# A helical minibinder against a Persicobacter nucleotidyl transferase domain

The starting design is a 94-residue helical minibinder that lays its first helix across the target, a polymerase nucleotidyl transferase domain-containing protein from Persicobacter. All structures here are predicted, and every effect comes from comparing computed interfaces, not from measurement.

Target sequence, possibly a single domain of the protein: MEVRDLDLSAKDLGILQSILNQYFPDAQAWAYGSRVTGKARPGSDLDVVVLVPRASPAFYEMREALVESDISVRVDLFVWGEIPGQFQEQIKEAFFILQ

Starting binder: HLTPAEQRQKERGETYYIGRQLLKAVRDKGDDAEEALRAFYRREAKVVEALAERMFRLARNPDAPDELAREVVRGFEAVAEKVDLGETYKRMIQ

Folding the sequences together gives this model.
């Protein structure tokens, strides 16, 4: 199954989606990992991938914006093209579409 | 299709990704992750050392946020506490 429920507050989801749209309005982005598979602990990171081939200045600016935001969870942000293929296949098995 | 510079950037990103997944496994998976990392470290000490060094270099990358860099270092330190890398590490590098 490719789409799952997301273990994240509505407030944090709204902050994340707003920042994603600001920095990557034309790219798809997914949440994955323990907050999507139902295995999250209260301190678990939120794993996010932007579906672009390479990191850019906008990517690093977005990472900084997340740190400076009111989001209550740590976001571990990556770009798709820098995730090894075997991990890409695992992510495709369970993800949440952020935009 | 990738230029040499693009290929190097991709390899650095993949290394960082793998390192983050290993460190999070220790934090998130408890004793099972710790046991797996201990076995990997005993077998692949030079690879683990090179990965850690690469992660510290990425953390000092001027394009990376200071908070992320500090978290990568703290994550590696948490692995070292759980896996008892101090004594094993010292024996392997001497």
């Amino acid at each position: 199954m490719e789409v799952r429920d997301l273990d994240l507050s509505a407030k944090d989801l709204g902050i994340l989606q707003s920042i994603l749209n600001q920095y990557f309005p034309d790219a798809q982005a997914w949440a994955y990992g323990s907050r999507v598979t139902g295995k999250a602990r209260p301190g678990s990171d939120l794993d996010v991938v932007v579906l672009v081939p390479r990191a850019s200045p906008a990517f690093y600016e977005m990472r900084e914006a997340l740190v400076e935001s009111d989001i209550s969870v740590r976001v571990d942000l990556f770009v798709w093209g820098e995730i090894p293929g075997q991990f890409q296949e695992q992510i495709k098995e369970a993800f949440f579409i952020l935009q | 299709h990738l230029t040499p510079a693009e290929q190097r950037q991709k390899e650095r990103g993949e290394t960082y990704y793998i390192g983050r997944q290993l460190l999070k496994a220790v934090r998130d998976k408890g004793d099972d992750a710790e046991e797996a990392l201990r076995a990997f470290y005993r077998r692949e000490a030079k690879v683990v050392e090179a990965l850690a060094e690469r992660m510290f270099r990425l953390a000092r990358n001027p394009d990376a946020p200071d908070e992320l860099a500090r978290e990568v270092v703290r994550g590696f330190e948490a692995v070292a506490e759980k896996v008892d890398l101090g004594e094993t590490y010292k024996r392997m590098i001497q």

The middle of binder helix 1 meets a nonpolar patch formed by the target's Phe78, Ile83, Pro84 and Phe87. Farther along, the binder's Arg20, Lys24 and Arg27 face an acidic cluster, the target's Asp45, Asp47 and Asp76. Each trial makes one substitution in the template, the best design so far.

## The middle of helix 1 and the helix 3 flank

What does Tyr17Asp do in the middle of helix 1? By the model, it makes the design less likely to bind, so the template stands. The tyrosine hydrogen-bonds to the target's Tyr32 and rests on the nonpolar patch, whereas the aspartate variant cannot be placed reliably. A short, charged side chain is probably a poor cover for that surface.

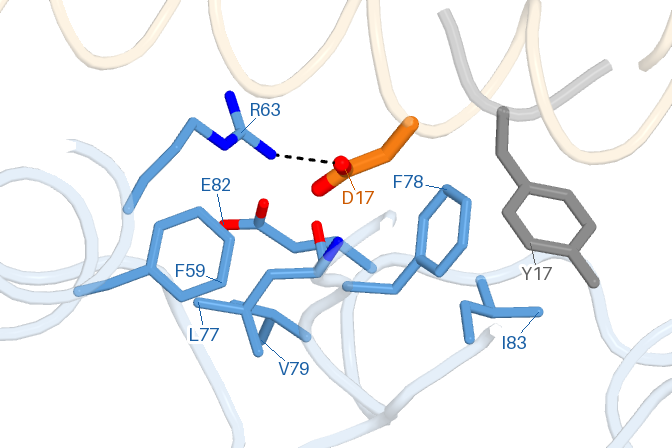
Tyr17Asp near the target's Phe78, Glu82 and Ile83, with the old side chain gray, the new one orange and target residues blue. Only one of the repeated predictions is pictured each time, with dashes for its possible hydrogen bonds; the description keeps to bonds found in a majority of the models.

What about Glu14Ala, one turn earlier? Predicted binding becomes less likely, and the glutamate stays. Binder Glu14 lies against the target's Glu82 and Pro84, with a hydrogen bond between its backbone and that of Glu82. Alanine has the same backbone groups, yet the pose becomes uncertain, which suggests that the side chain contributes too.

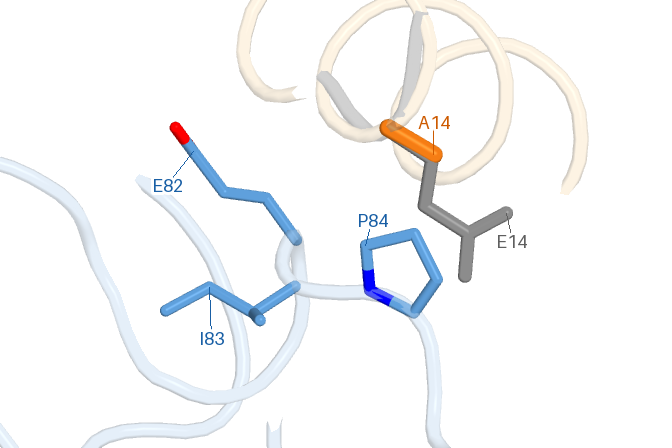
Glu14Ala beside the target's Glu82, Ile83 and Pro84.

Does reversing a charge on helix 3 with Glu71Lys matter? The model finds the design about as likely to bind as before, and the template is unchanged. Neither side chain keeps a contact with the target, which plausibly explains the indifference.

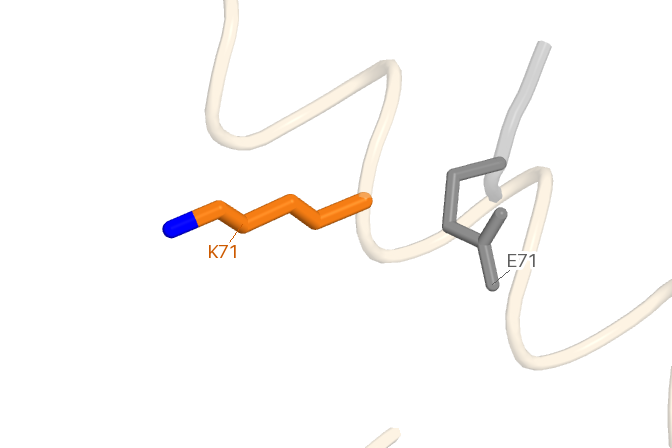
Glu71Lys, with the old binder laid onto the new pose and no target residue close enough to draw.

How does Tyr17Phe fare? This design is more likely to bind, by the model, and becomes the template. Removing the hydroxyl gives up the hydrogen bond to the target's Tyr32, while the ring still touches Phe78, Ile83, Pro84 and Phe87. A hydroxyl must shed water to enter an interface, and here its hydrogen bond may not repay that cost.

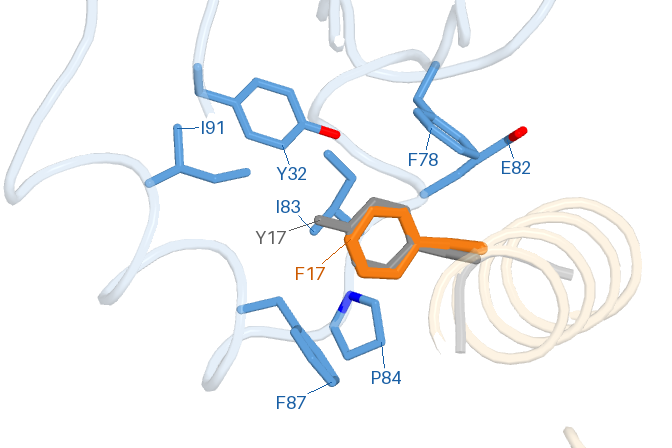
Tyr17Phe among the target's Tyr32, Phe78, Ile83, Pro84 and Phe87.

And Leu68Asp, back on helix 3? The modelled chance of binding rises, and Asp68 joins Phe17 in the template. Leu68 touches the target's Arg63 in the starting design, but once Phe17 is present, neither leucine nor aspartate holds a lasting contact. Elsewhere, binder Tyr89 now meets the target's Phe87. The benefit may be indirect, since contacts at position 68 do not explain it.

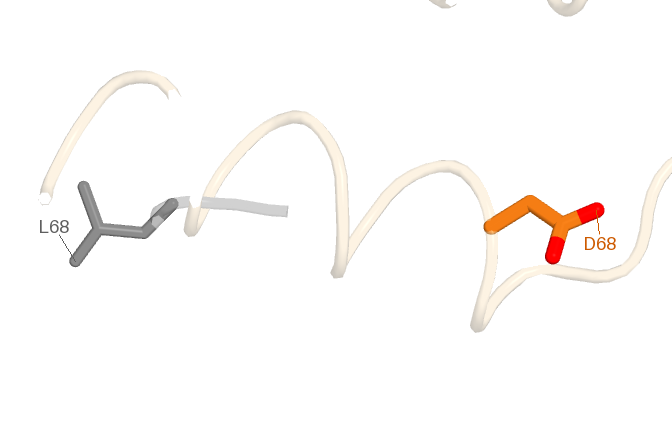
Leu68Asp, with the old binder overlaid on the new pose and no target residue within drawing range.

## Charged positions along helix 1

What follows from Glu6Val, near the start of helix 1? The prediction is a design less likely to bind, so Glu6 remains. Both side chains lie against the target's Arg54, but valine cannot complement its charge. Farther away, binder Tyr89 leaves the target's Phe87 and binder Lys29 nears the like-charged target Arg41, although binder Asp28 and Glu44 gain hydrogen bonds to the target's Arg41 and Gln90, respectively. No single cause stands out.

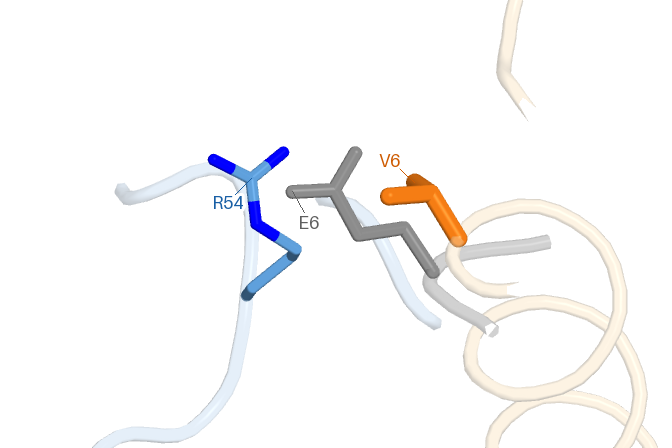
Glu6Val next to the target's Arg54.

Where does Arg20Glu, another charge reversal, leave the design? It is less likely to bind in the model, and the template keeps arginine. Arg20 forms salt bridges with the target's Asp45 and Asp76, despite the nearby positive Arg74. Glutamate preserves the contact with the target's Phe78 but loses both bridges and sits close to Asp76, which binder Lys24 stops packing against. Attraction has probably turned into repulsion.

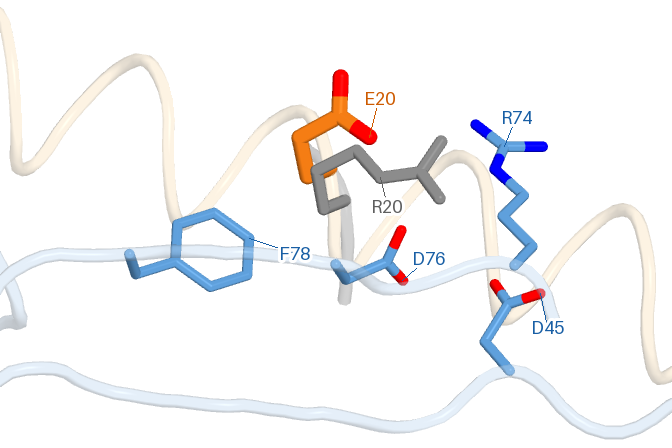
Arg20Glu with the target's Asp45, Arg74, Asp76 and Phe78.

## The target's Glu82 loop and nonpolar patch

What happens with a large ring at position 14, in Glu14Trp? Computed binding becomes far less likely, and the substitution is dropped. Glutamate fits against the target's Glu82 and Pro84, but with tryptophan no dependable arrangement emerges. The indole may be too bulky where the two backbones come so close.

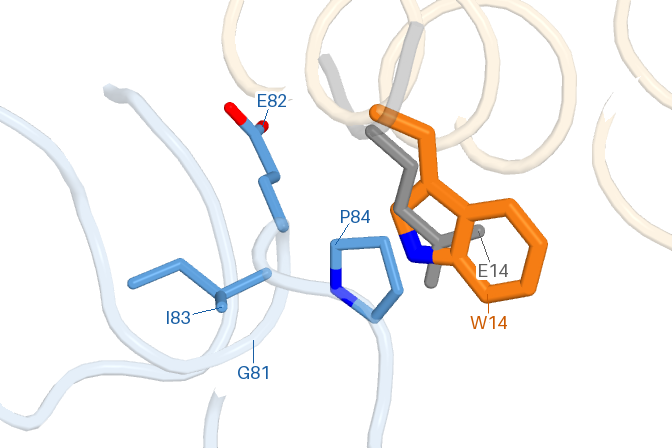
Glu14Trp beside the target loop from Gly81 to Pro84.

And with a small polar side chain, in Glu14Thr? The predicted likelihood of binding hardly moves, and Glu14 stays in the template. Threonine hydrogen-bonds to the backbone of the target's Glu82 and still touches Pro84. That seems sufficient, even though binder Lys10 loses its hydrogen bond to the target's Gly81 and binder Lys24 its packing against Asp76.

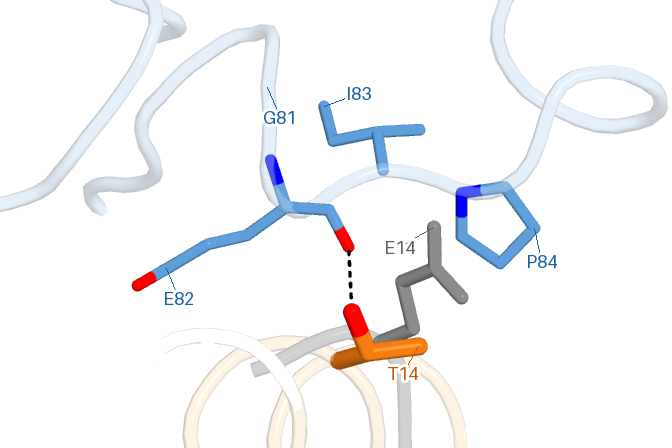
Glu14Thr with the target's Gly81, Glu82, Ile83 and Pro84.

How does helix 1 take Gln21Pro? The model makes this variant much less likely to bind, and it is set aside. Gln21 leans on the target's Phe87, while the proline variant has no trustworthy placement. Proline lacks the backbone hydrogen that helical bonding needs, so it probably distorts the main binding helix.

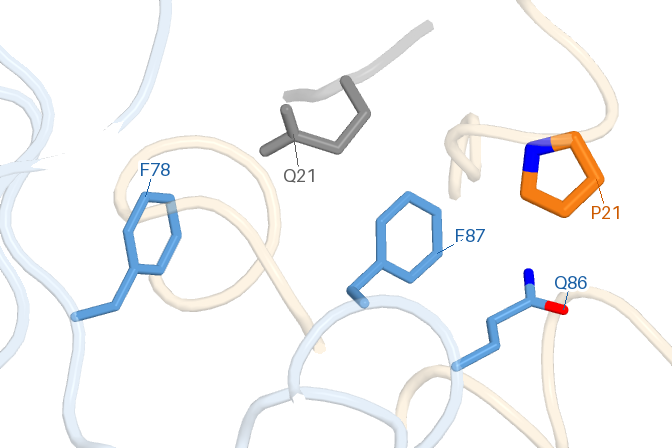
Gln21Pro laid onto the earlier design's pose, near the target's Phe78, Gln86 and Phe87.

What comes of Phe17Ile, which trades one hydrophobic side chain for another? Binding is far less likely, by the model, so Phe17 is retained. The ring spans the target's patch from Phe78 to Phe87, and with isoleucine the binder's position is in doubt. A shorter, branched side chain presumably cannot cover the same surface.

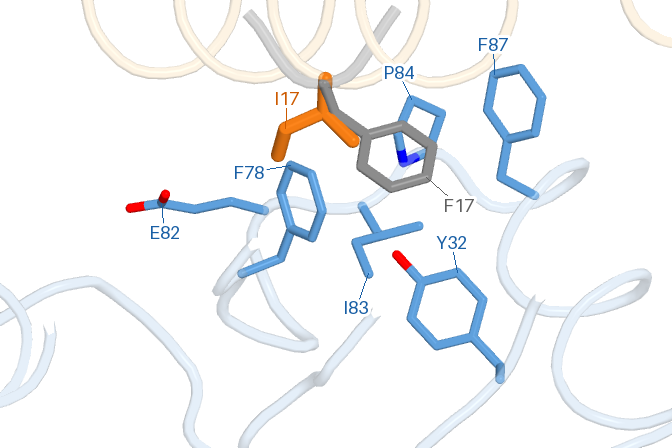
Phe17Ile facing the target's Phe78, Ile83, Pro84 and Phe87.

Next door, what is the effect of Tyr16Arg? The design comes out less likely to bind in the prediction, and tyrosine stays. Arginine keeps the tyrosine's contact with the target's Phe78, adding a salt bridge to Glu82 and a hydrogen bond to the Leu77 backbone. However, it approaches the target's positive Arg63, and binder Lys10, Gln21 and Lys24 lose contacts with Gly81, Phe87 and Asp76, respectively. These costs appear to outweigh the new bonds.

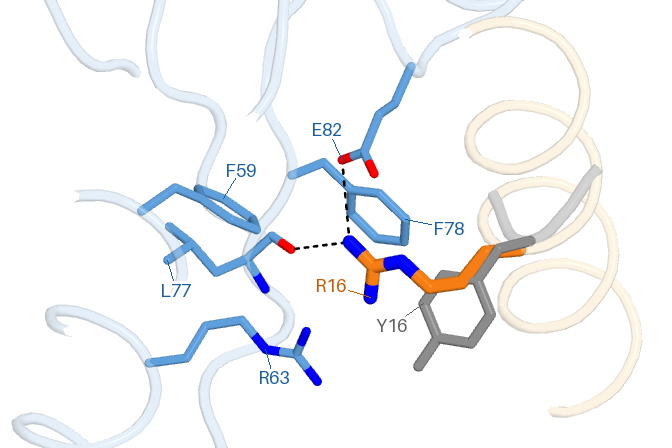
Tyr16Arg among the target's Arg63, Leu77, Phe78 and Glu82.

Does moving a side-chain branch with Ile18Leu change anything? Modelled binding is about equally likely, and the template keeps isoleucine. Both residues touch the target's Pro84. Leucine also reaches Phe87, while binder Lys24 no longer packs against the target's Asp76. This position seems to accept either shape.

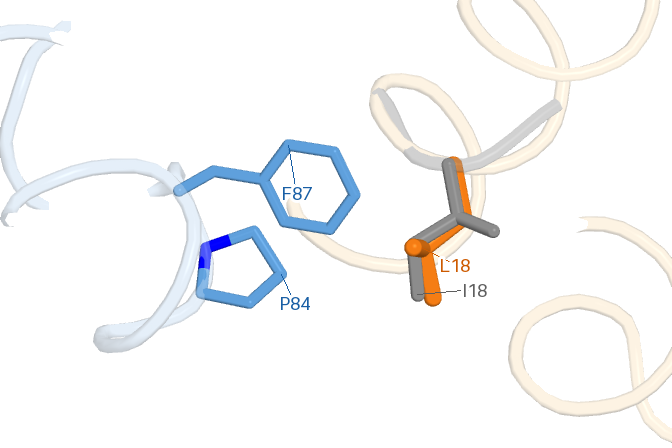
Ile18Leu against the target's Pro84 and Phe87.

Back at position 14, what does Glu14Pro bring? A design far less likely to bind, according to the model, which leaves the template as it is. Where glutamate sits backbone to backbone with the target's Glu82, proline yields no convincing pose. It may bend the helix, besides removing a polar side chain.

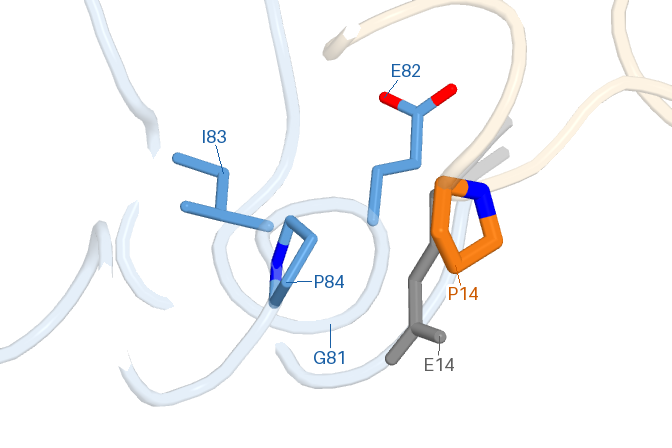
Glu14Pro alongside the target's Gly81, Glu82, Ile83 and Pro84.

How does Phe17Leu compare with the template? Its predicted chance of binding falls sharply, and it is not carried forward. Leucine branches at the same carbon as phenylalanine, yet the ring's fit on the target's nonpolar patch gives way to an unsettled pose. With aspartate and isoleucine also behind, the likely requirement is a broad aromatic face.

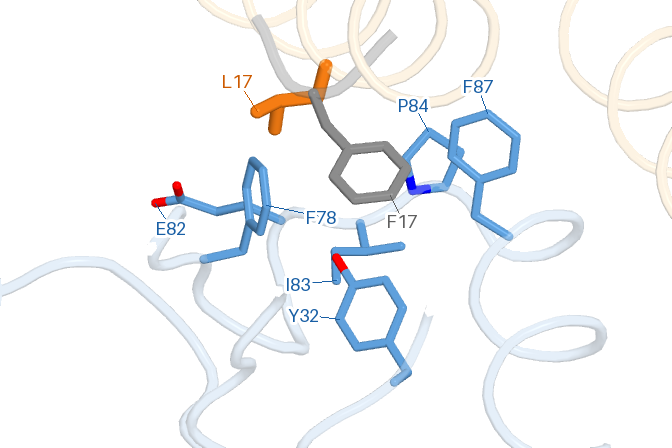
Phe17Leu amid the target's Tyr32, Phe78, Ile83, Pro84 and Phe87.

## The far end of helix 1

What does Gly30Leu do, late in helix 1? By the model, the design is far more likely to bind, and it becomes the template. Neither residue steadily touches the target, but the interface changes elsewhere. Binder Asp31 and Glu53 gain salt bridges to the target's Arg41 and Arg63, respectively, and binder Phe56 settles on the target's Phe59. Meanwhile, binder Glu6, Lys10 and Lys24 give up contacts with Arg54, Gly81 and Asp76. Leucine favors a helix much more than glycine does, so it may steady the binder in a shape that brings helix 2 against the target.

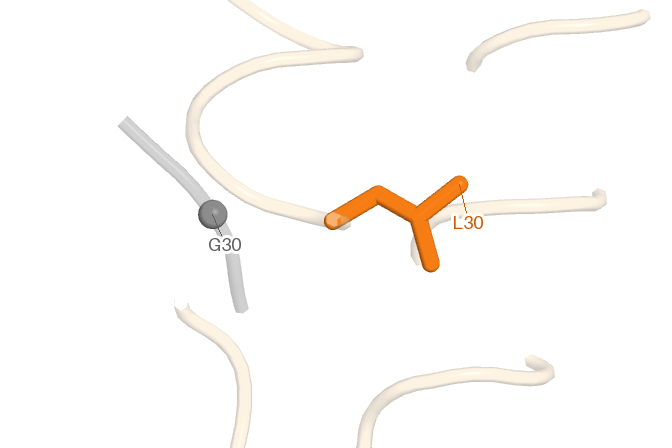
Gly30Leu, with no target residue near enough to be shown.

## The whole interface

The best design combines Tyr17Phe + Leu68Asp + Gly30Leu. Its interface is confidently predicted, and the model finds it far more likely to bind than the starting design.

Final binder: HLTPAEQRQKERGETYFIGRQLLKAVRDKLDDAEEALRAFYRREAKVVEALAERMFRLARNPDAPDEDAREVVRGFEAVAEKVDLGETYKRMIQ

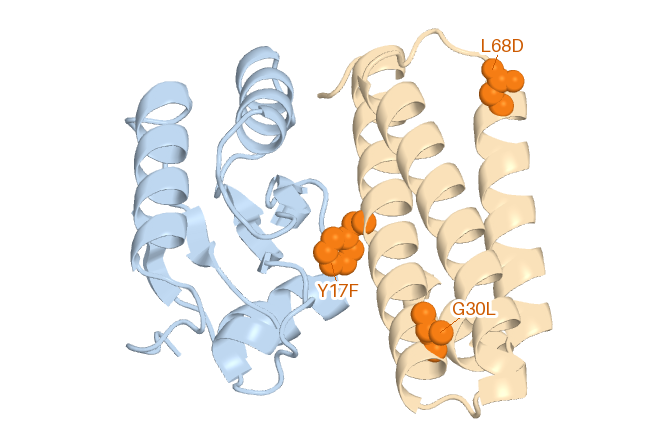
The final complex, with the target pale blue, the binder pale orange and side chains that differ from the start as orange spheres.

So what does this target want from a binder? The predictions favor an unbroken helix with an aromatic ring at position 17, preferably phenylalanine, on the target's Phe78, Ile83, Pro84 and Phe87. Around it, they favor tyrosine at binder position 16, isoleucine or leucine at 18, and polar glutamate or threonine at 14. Arginine at 20 suits the target's acidic cluster, which binder Lys24 and Arg27 also engage, though those two are untested. Away from direct contact, Leu30 and Asp68 are preferred.

The predictions disfavor proline at 14 or 21, alanine or tryptophan at 14, loss of the ring at 17, a negative charge at 20, arginine at 16 and valine at 6.